# Reading an antibody interface on a DUF3788 protein

The target is a DUF3788 family protein from Bacteroidota, or possibly one domain of it. The binding site spans strands rich in aromatic side chains and neighbouring loops dotted with lysines.

Target sequence: MKEEALKQLLRDPEQEPTEDLLRTVLSDSIFEVMKAVEQSFVSAGIDFEWRYYKDGKAWLGKATFKKKTMVWISAWEKCITAGFYFTEKTRSGVLDLSFSEEAKSTFADAKPIGKVIPLILEIKDKASLQDFNILLNHKMNLR

The binder starts as this antibody Fv: VH: EVQLQQSGPELVKPGASVKISCKASGYFFPFNVMNWMKQSPEKSLEWIGEIDLQTGDTTDNQKFKAKATLTVDKSSSTAYMQLKSLTSEDSAVYYCARFFMAYWGQGTSVTVSS VL: DIVLTQSPASLAVSLGQRATISCRASESISDSSGEPLQWYQQKPGQPPKVLIYATDELDSGVPARFSGSGSGTDFSLNIHPVEEDDIAMYFCQQSDVDPITFGGGTKLEIK

Co-folded model of the target and the binder:
């Protein structure tokens, strides 16, 4: 149980996210983080689209490469989160990557949900953007 | 092992109420909604409604609004569905489920015996 | 309410052949929905098990002989080659518009 001080944004199903909406609801620093994340998708040839998820009551960004979902993006008051999902088969390679020890420890302790193990990365600064790009590249190269 | 664990079978009399539980082991951030479905032997699956396990907010299928009440115990991540004024038409298997990366509980059989 | 009409209601297919199940929505399913349409397999005494989510994405561990396709109002589940283990009921589900609705089901049998 980690305290959940963060407020999730983009929760109105009638307001599809646009650049203008993101600029309005995100702080300047988090908006720049979101732009950097989007640029990583563009640079990698990843298709990115916002979709409304009823189970989360929010718009999430779905990032797809060669018809496989790489990551889901969620907007929060103080960060962007990236949700990566792995299987038991693919989880061990993740811990060998060079990203934050805190995120690795959390992922190592993560309980499977059905057949997947979640890695939820908070992205709020250059260091966490670097971690995001390491994880994204790894996910793109699985198979 | 992460599961949606539902309470056991219920054999009840007409007019009674029953309360079914669905315990989620683990938090599926940021997807907090739990859905409830009814499946009778001769009918397709029907959605009863949903509850946000974090806020307790519900959205009900109007067809079931008078029949079912959805609640949650936030501290244990356990969703509840109470069915009231039971009739033989309420005899069915009831499921809790998450639809994102769909994952269903094992089902709870309710038999209303006159 | 979006009505999902599955066809056929019952299907008998020889082992190794192709089975195709149709799901037609009474209203277009939005492209902006996160989980527009899902396909489930259900065997007697068991809960539904997801095969396909988001129209065409196979759930982990589902054999590649299952596939999904479609958009708007017309969706399909394809099984090729059909194996004996595939004897079951199959349902489609939409999560675009409340109330969430399911197809009436298709029973697959081996001939």
């Amino acid at each position: 149980m980690k305290e959940e001080a963060l407020k999730q944004l983009l929760r109105d199903p009638e307001q599809e996210p646009t650049e203008d909406l993101l600029r309005t609801v995100l702080s300047d620093s988090i908006f720049e983080v979101m732009k950097a994340v989007e640029q990583s998708f563009v640079s990698a040839g990843i298709d990115f689209e916002w979709r409304y998820y009823k189970d989360g009551k929010a718009w999430l960004g779905k990032a797809t490469f060669k018809k496989k979902t790489m990551v889901w993006i969620s907007a929060w008051e103080k960060c962007i989160t990236a949700g990566f999902y792995f299987t038991e088969k693919t989880r061990s390679g993740v811990l060998d990557l060079s990203f934050s020890e805190e995120a690795k420890s959390t992922f190592a302790d993560a309980k499977p949900i059905g057949k997947v193990i979640p890695l939820i990365l908070e992205i709020k600064d250059k260091a966490s953007l670097q971690d995001f790009n390491i994880l994204l590249n790894h996910k793109m190269n699985l198979r | 092992e992460v599961q949606l664990q539902q309470s056991g079978p219920e054999l009840v009399k007409p007019g009674a109420s029953v309360k079914i539980s669905c315990k989620a082991s683990g938090y599926f951030f940021p997807f907090n909604v739990m859905n409830w479905m009814k499946q009778s032997p001769e009918k397709s699956l029907e959605w009863i409604g949903e509850i946000d396990l974090q806020t307790g907010d519900t959205t009900d299928n109007q067809k079931f609004k008078a029949k079912a009440t959805l609640t949650v115990d936030k501290s244990s991540s356990t969703a509840y569905m109470q069915l009231k004024s039971l009739t033989s038409e309420d005899s069915a298997v009831y499921y809790c489920a998450r639809f994102f990366m769909a994952y269903w509980g094992q089902g709870t059989s309710v038999t209303v015996s006159s | 309410d979006i009505v999902l009409t599955q066809s056929p209601a019952s299907l008998a297919v020889s082992l190794g052949q192709r089975a195709t199940i149709s799901c037609r929505a009474s209203e277009s399913i939005s492209d902006s929905s996160g989980e527009p349409l899902q396909w489930y397999q259900q065997k007697p005494g068991q809960p539904p098990k997801v095969l396909i989510y988001a129209t065409d994405e196979l759930d982990s561990g589902v054999p590649a002989r299952f596939s999904g396709s479609g958009s708007g109002t017309d969706f399909s589940l394809n099984i090729h080659p059909v194996e004996e283990d595939d004897i079951a009921m199959y349902f489609c589900q939409q999560s675009d518009v409340d109330p969430i609705t399911f197809g009436g089901g298709t029973k697959l049998e081996i001939k």

Residues are numbered sequentially along each chain, not by an antibody scheme. All structures and outcomes here are computed predictions, untested by experiment.

In the starting model, heavy-chain loops CDR-H1 and CDR-H3 surround target Asp55 and cover nearby aromatic rings, while light-chain CDR-L1 pairs with the backbone of target Tyr52. Each round mutates the baseline, meaning the best design so far.

## 1. Light-chain Ser33Leu

Does light-chain Ser33Leu make a better binder than the baseline? No, it is predicted to bind far worse.

This CDR-L1 serine uses its backbone to hydrogen-bond with target Arg51. Leucine could in principle do the same, yet the variant has no reliable docked structure. Its bulk may disturb the loop. Serine stays.

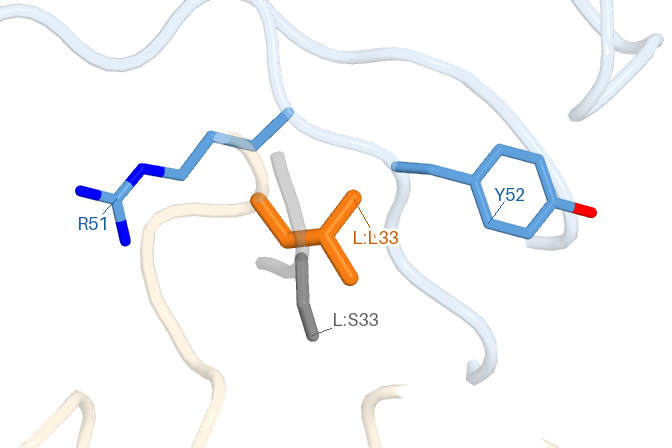
Light-chain Ser33Leu overlaid on the baseline pose near target Arg51 and Tyr52, with the old side chain gray, the new one orange and target residues blue. The close-ups each come from a single predicted structure, whose polar contacts are dashed; the text goes by what most predictions agree on, which may be fewer bonds.

## 2. Heavy-chain Phe28Ile and light-chain Glu35Asp

Where does heavy-chain Phe28Ile with light-chain Glu35Asp stand against the baseline? Far behind in predicted binding.

Heavy-chain Phe28 in CDR-H1 rests against target Tyr85 and Ile113, and light-chain Glu35 in CDR-L1 against target Tyr53. The shorter replacements may not reach these partners, but the complex is too uncertain to inspect, and neither mutation can be singled out.

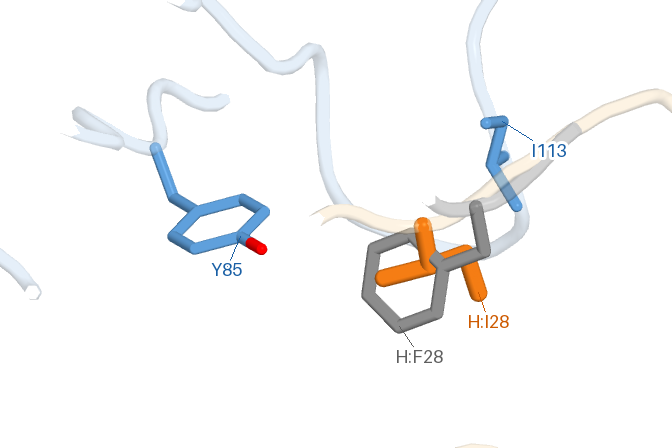
Heavy-chain Phe28Ile beside target Tyr85 and Ile113.

## 3. Heavy-chain Phe29Tyr

Is heavy-chain Phe29Tyr positive, negative or neutral for affinity? Strongly negative, the prediction says.

This CDR-H1 phenylalanine lies against target Trp76 and Ile120. Tyrosine keeps those contacts, touches target Met1, and hydrogen-bonds to target Trp76 and, through its backbone, Tyr85. Meanwhile, light-chain Ser60 loses its backbone bond to target Lys115. The new bonds perhaps fail to repay the cost of putting a hydroxyl in a greasy spot.

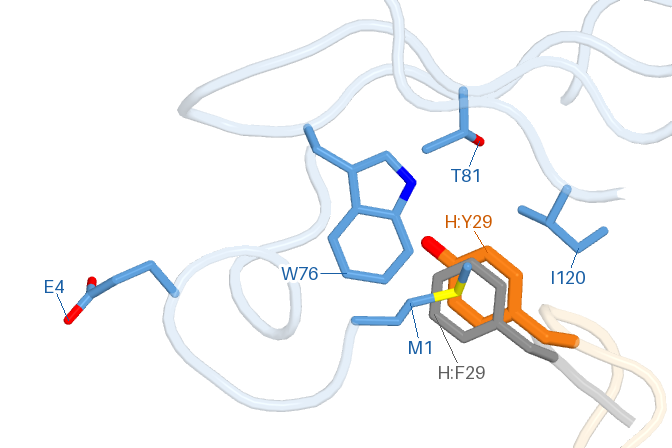
Heavy-chain Phe29Tyr among target Met1, Trp76, Thr81 and Ile120.

## 4. Heavy-chain Asp52Glu

Would you agree that heavy-chain Asp52Glu improves on the baseline? The prediction disagrees: binding is much worse.

The CDR-H2 aspartate has no steady target partner. The longer glutamate forms a salt bridge with target Arg11 and touches Lys57. Heavy-chain Gln3 and Phe29 also gain contacts, but heavy-chain Met101 comes away from target Trp72. That hydrophobic contact may be worth more than the additions.

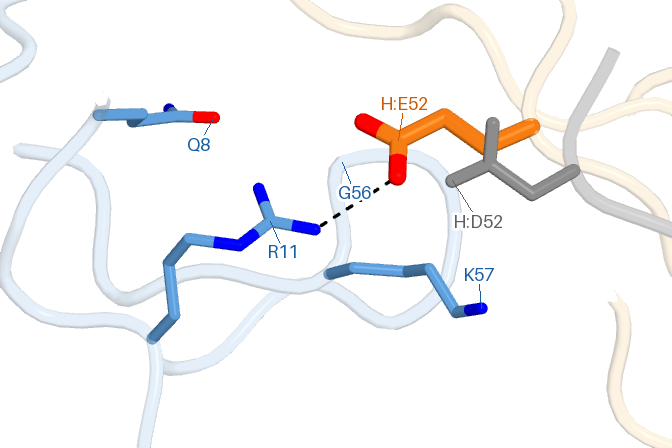
Heavy-chain Asp52Glu with target Gln8, Arg11, Gly56 and Lys57.

## 5. Heavy-chain Met101Leu

How does heavy-chain Met101Leu compare with the baseline? Its modelled binding falls far behind.

The CDR-H3 methionine nestles against target Trp72, Tyr85 and Val116, whereas leucine makes no lasting contact. The antibody shifts, and heavy-chain Asn32, Val33 and Asn35 lose their hydrogen bonds to target Asp55. Hydrophobicity alone seems insufficient here, and methionine's flexible, unbranched shape may be what fits.

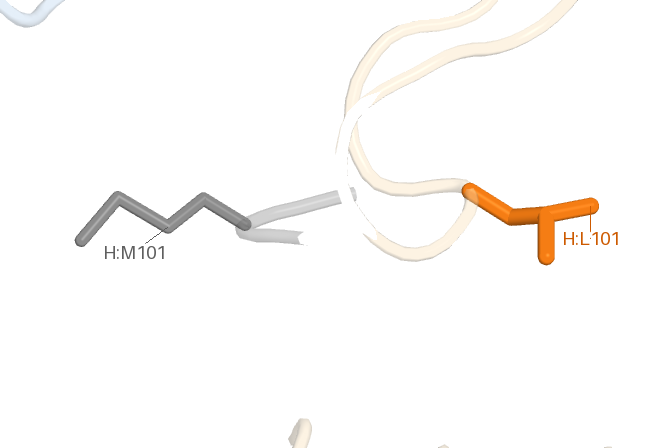
Heavy-chain Met101Leu, with the earlier binder overlaid on the new pose.

## 6. Heavy-chain Val33Lys and Met101Gly

Do heavy-chain Val33Lys and Met101Gly help affinity, hurt it or leave it alone? They are expected to hurt it badly.

In CDR-H1, Val33 pairs backbones with target Asp55 and touches target Lys57, so lysine would bring like charges together. Glycine removes the side chain that meets target Trp72, Tyr85 and Val116. Either could explain why no dependable pose emerges.

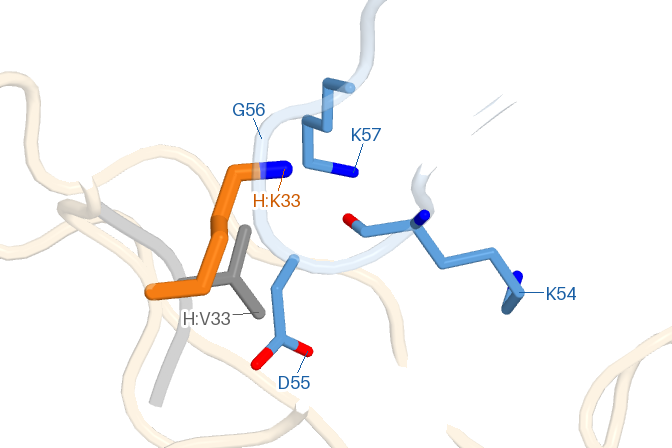
Heavy-chain Val33Lys overlaid on the baseline pose beside target Lys54, Asp55, Gly56 and Lys57.

## 7. Heavy-chain Phe31Tyr and light-chain Ile100Leu

Is the antibody a better binder with heavy-chain Phe31Tyr and light-chain Ile100Leu? No, its computed binding is far worse.

Heavy-chain Phe31 in CDR-H1 sits among target Tyr53, Asp55, Gly56 and Leu60, while light-chain Ile100 in CDR-L3 leans on target Lys54. The variant cannot be placed with confidence. An added hydroxyl or a relocated branch might spoil a close fit, but their effects are not separated.

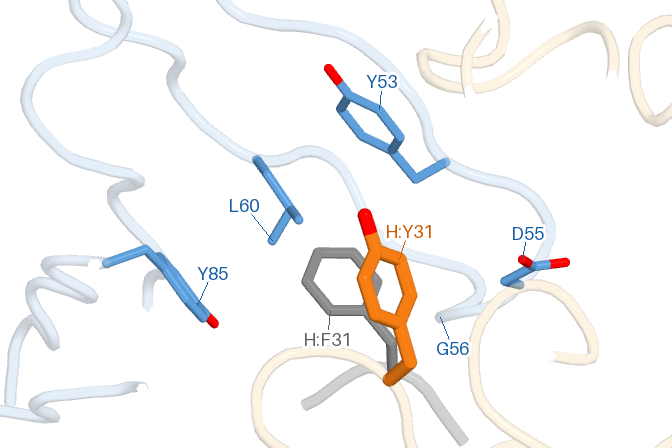
Heavy-chain Phe31Tyr among target Tyr53, Asp55, Gly56, Leu60 and Tyr85.

## 8. Heavy-chain Phe99Ile and light-chain Glu35Asn

Where do heavy-chain Phe99Ile and light-chain Glu35Asn leave the design? A long way behind the baseline in predicted binding.

Isoleucine preserves the CDR-H3 backbone bond to target Asp55, but asparagine only grazes target Tyr53, where glutamate rested. Despite new contacts from heavy-chain Gln3, Phe29 and Pro30, heavy-chain Met101 loses target Trp72, Tyr85 and Val116. That loss plausibly matters, whichever mutation causes it.

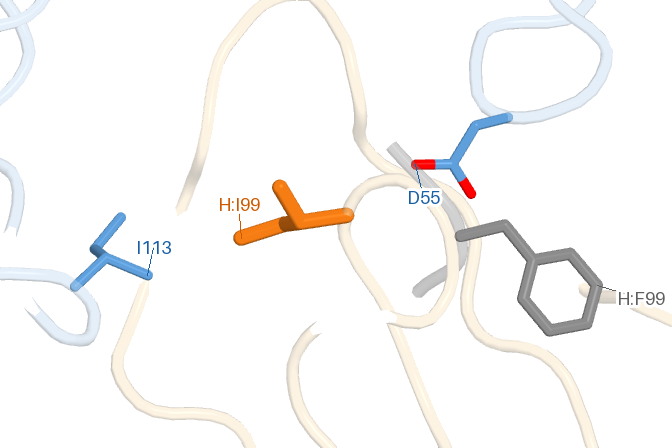
Heavy-chain Phe99Ile near target Asp55 and Ile113, with the earlier binder overlaid on the new pose.

## 9. Heavy-chain Met101Trp and light-chain Ser33Tyr

How would you rate heavy-chain Met101Trp plus light-chain Ser33Tyr for affinity? Sharply negative, going by the model.

Large rings replace both the methionine lying against target Trp72, Tyr85 and Val116 and the serine whose backbone bonds to target Arg51. Crowding is possible at either place, though there is no trustworthy structure to check. The starting design remains the baseline.

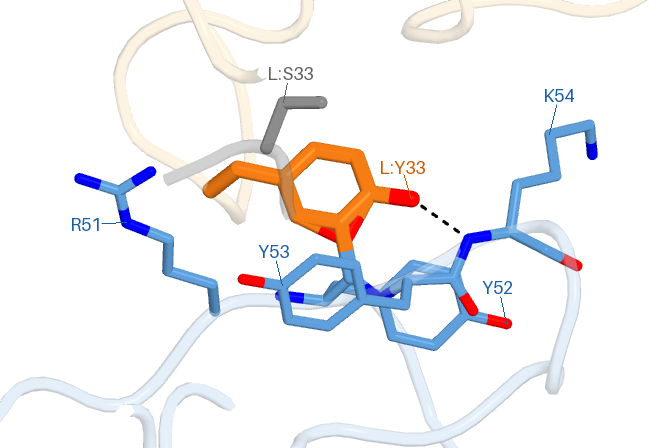
Light-chain Ser33Tyr alongside target Arg51, Tyr52, Tyr53 and Lys54.

## 10. Light-chain Asp31Tyr and Ser60Val

Do light-chain Asp31Tyr and Ser60Val make a better binder than the baseline? Yes, the pair is predicted to bind better.

Valine in CDR-L2 keeps serine's backbone bond to target Lys115 and adds packing against target Thr87 and Lys115. Light-chain position 31, in CDR-L1, only brushes target Arg51 before and after. Valine may suit threonine's methyl group and lysine's hydrocarbon stem, although neither mutation is tested alone.

The gain comes despite light-chain Lys49 now sitting near the similarly charged target Lys115. Both mutations enter the baseline.

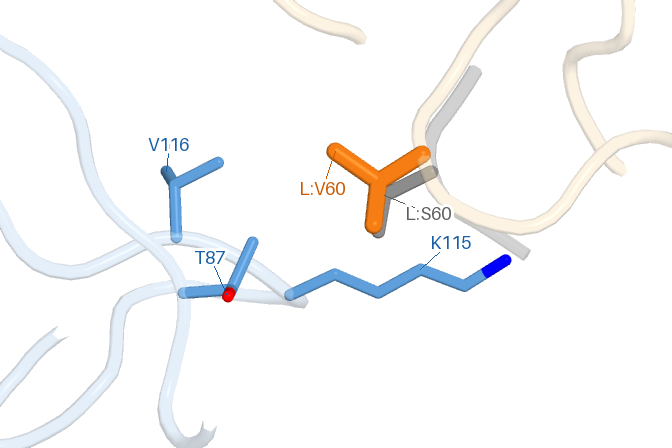
Light-chain Ser60Val beside target Thr87, Lys115 and Val116.

## 11. Light-chain Asp59Ile

Is light-chain Asp59Ile ahead of the new baseline, behind it or level? Far behind in computed binding.

This CDR-L2 aspartate forms a salt bridge with target Lys115, while isoleucine finds no stable partner. Heavy-chain Tyr103 gains a hydrogen bond and light-chain Lys49 no longer crowds that lysine, but light-chain Glu35 approaches the like charge of target Asp55. Losing the salt bridge is the simplest explanation.

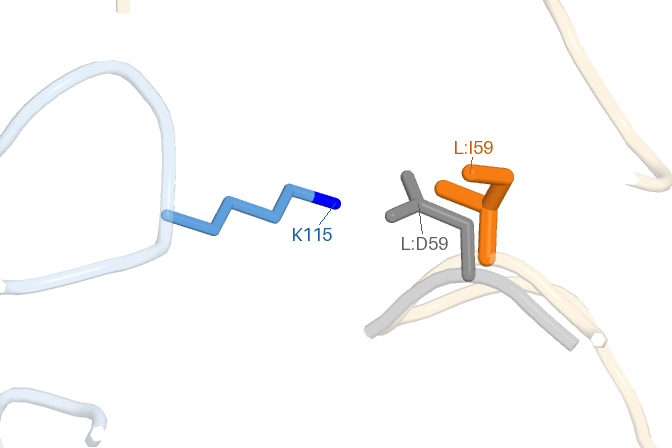
Light-chain Asp59Ile with target Lys115.

## 12. Heavy-chain Phe29Tyr

On the updated baseline, is heavy-chain Phe29Tyr positive, negative or neutral for affinity? Its predicted effect is again strongly negative.

Phenylalanine here contacts target Met1, Trp76 and Ile120, and this time the tyrosine variant yields no credible pose. The same outcome on both backgrounds suggests that this hydrophobic patch tolerates the hydroxyl poorly.

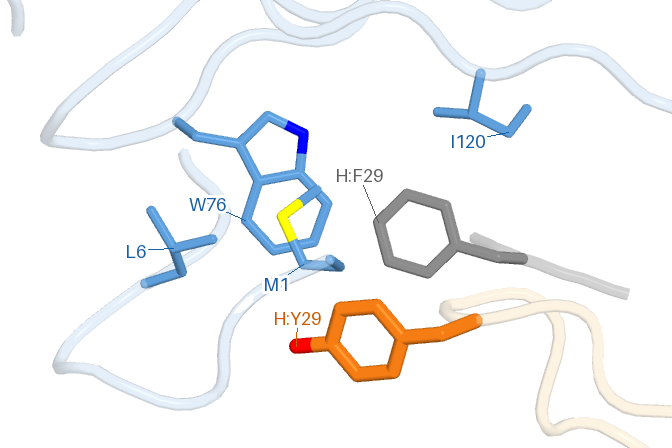
Heavy-chain Phe29Tyr overlaid on the baseline pose among target Met1, Leu6, Trp76 and Ile120.

## 13. Heavy-chain Asn32Arg

Does heavy-chain Asn32Arg beat the baseline? No, it is expected to bind much worse.

The backbone bond from this CDR-H1 position to target Asp55 survives, but arginine brings a positive charge close to target Arg11. Heavy-chain Thr59 gains a bond to target Lys57, while heavy-chain Met101 loses target Tyr85. Repulsion and loosened packing may both contribute.

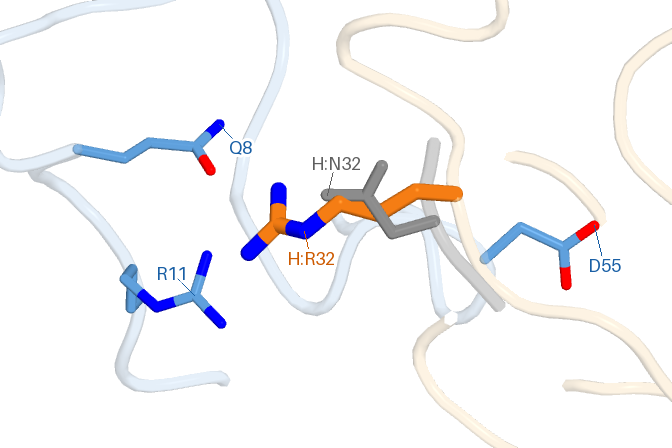
Heavy-chain Asn32Arg near target Gln8, Arg11 and Asp55.

## 14. Heavy-chain Phe100Met and light-chain Pro36Arg

Where does heavy-chain Phe100Met with light-chain Pro36Arg stand? Its modelled binding trails the baseline by a wide margin.

Methionine in CDR-H3 retains phenylalanine's contacts with target Tyr53, Asp55 and Trp72 but misses Tyr85. In CDR-L1, proline only skims target Arg51, and arginine puts a like charge beside it. Among other rearrangements, heavy-chain Met101 loses target Val116. Reduced packing, repulsion or both could be responsible.

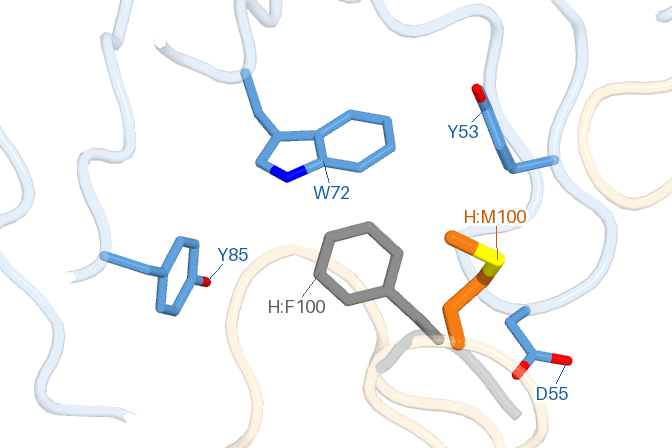
Heavy-chain Phe100Met among target Tyr53, Asp55, Trp72 and Tyr85.

## 15. Heavy-chain Phe31Asp

Is heavy-chain Phe31Asp a gain, a loss or neither for affinity? A large loss, according to the prediction.

The ring that contacts target Tyr53, Asp55, Gly56 and Leu60 gives way to a small acid, and the docking becomes uncertain. Aspartate probably sacrifices hydrophobic contact while repelling target Asp55.

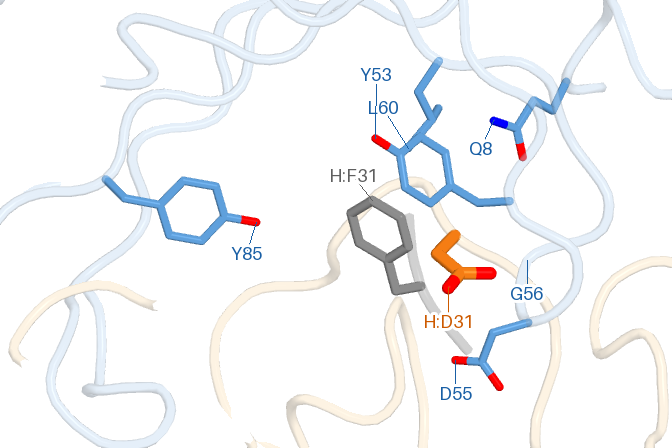
Heavy-chain Phe31Asp with target Tyr53, Asp55, Gly56 and Leu60.

## 16. Heavy-chain Pro30Gln

Would you agree that heavy-chain Pro30Gln makes a better binder than the baseline? The prediction agrees: binding improves.

This CDR-H1 proline makes only glancing contact with target Gln8, Gly56 and Trp76. Glutamine hydrogen-bonds to target Gln8 and Ser74 and lies against Leu60, while neighbouring heavy-chain Phe29 gains contact with target Thr81. The longer, neutral amide appears to reach polar partners without displacing the aromatic residues on either side. The mutation joins the baseline.

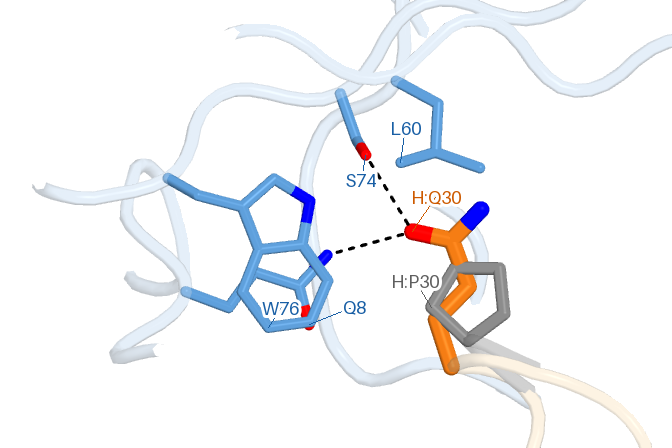
Heavy-chain Pro30Gln among target Gln8, Leu60, Ser74 and Trp76.

## 17. Heavy-chain Met101Phe and light-chain Ser95Gly

How does heavy-chain Met101Phe with light-chain Ser95Gly compare with this baseline? It lands far behind in predicted binding.

The methionine meets target Trp72, Tyr85 and Val116, whereas the CDR-L3 serine scarcely reaches target Lys54. The variant has no convincing bound arrangement. A rigid ring may fit poorly in methionine's place, though glycine could also loosen its own loop. Neither mutation is kept.

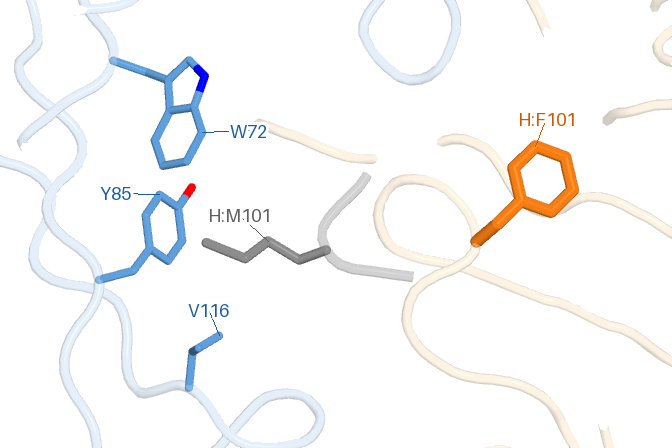
Heavy-chain Met101Phe overlaid on the baseline pose beside target Trp72, Tyr85 and Val116.

## The resulting design

The best design overall carries light-chain Asp31Tyr and Ser60Val and heavy-chain Pro30Gln. It is predicted to bind better than the start, with a confidently modelled interface.

Final sequence: VH: EVQLQQSGPELVKPGASVKISCKASGYFFQFNVMNWMKQSPEKSLEWIGEIDLQTGDTTDNQKFKAKATLTVDKSSSTAYMQLKSLTSEDSAVYYCARFFMAYWGQGTSVTVSS VL: DIVLTQSPASLAVSLGQRATISCRASESISYSSGEPLQWYQQKPGQPPKVLIYATDELDVGVPARFSGSGSGTDFSLNIHPVEEDDIAMYFCQQSDVDPITFGGGTKLEIK

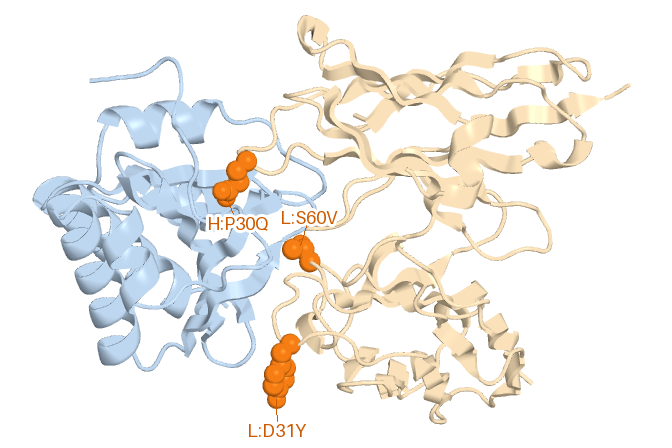
The whole final complex, with the target pale blue, the binder pale orange and side chains that differ from the start as orange spheres.

## What this target wants from a binder

The predictions favor a closely fitted hydrophobic core on the heavy chain: phenylalanine at 29 against target Trp76 and Ile120, phenylalanine at 31 against target Tyr53 and Leu60, and flexible methionine at 101 against target Trp72, Tyr85 and Val116. Heavy-chain Phe28 and Phe100 also look worth keeping, though each is changed only alongside another mutation. The hydrogen bonds to target Asp55 from heavy-chain positions 32, 33, 35, 99 and 100 come mostly from backbone, so loop shape probably matters too.

Around that core, the predictions favor a neutral polar side chain with glutamine's reach at heavy-chain 30, an acid at light-chain 59 facing target Lys115, and small serine at light-chain 33. Valine at light-chain 60 is favored together with tyrosine at light-chain 31. The best model also retains salt bridges from heavy-chain Glu50 and light-chain Glu57 and Asp98 to target lysines, although no round probes them.

The changes to avoid are a hydroxyl on heavy-chain Phe29, an acid at heavy-chain 31, positive charges near target Arg11 and possibly Arg51, and anything that pulls heavy-chain Met101 off its patch. In these predictions, new contacts pay off only when the existing core stays in place.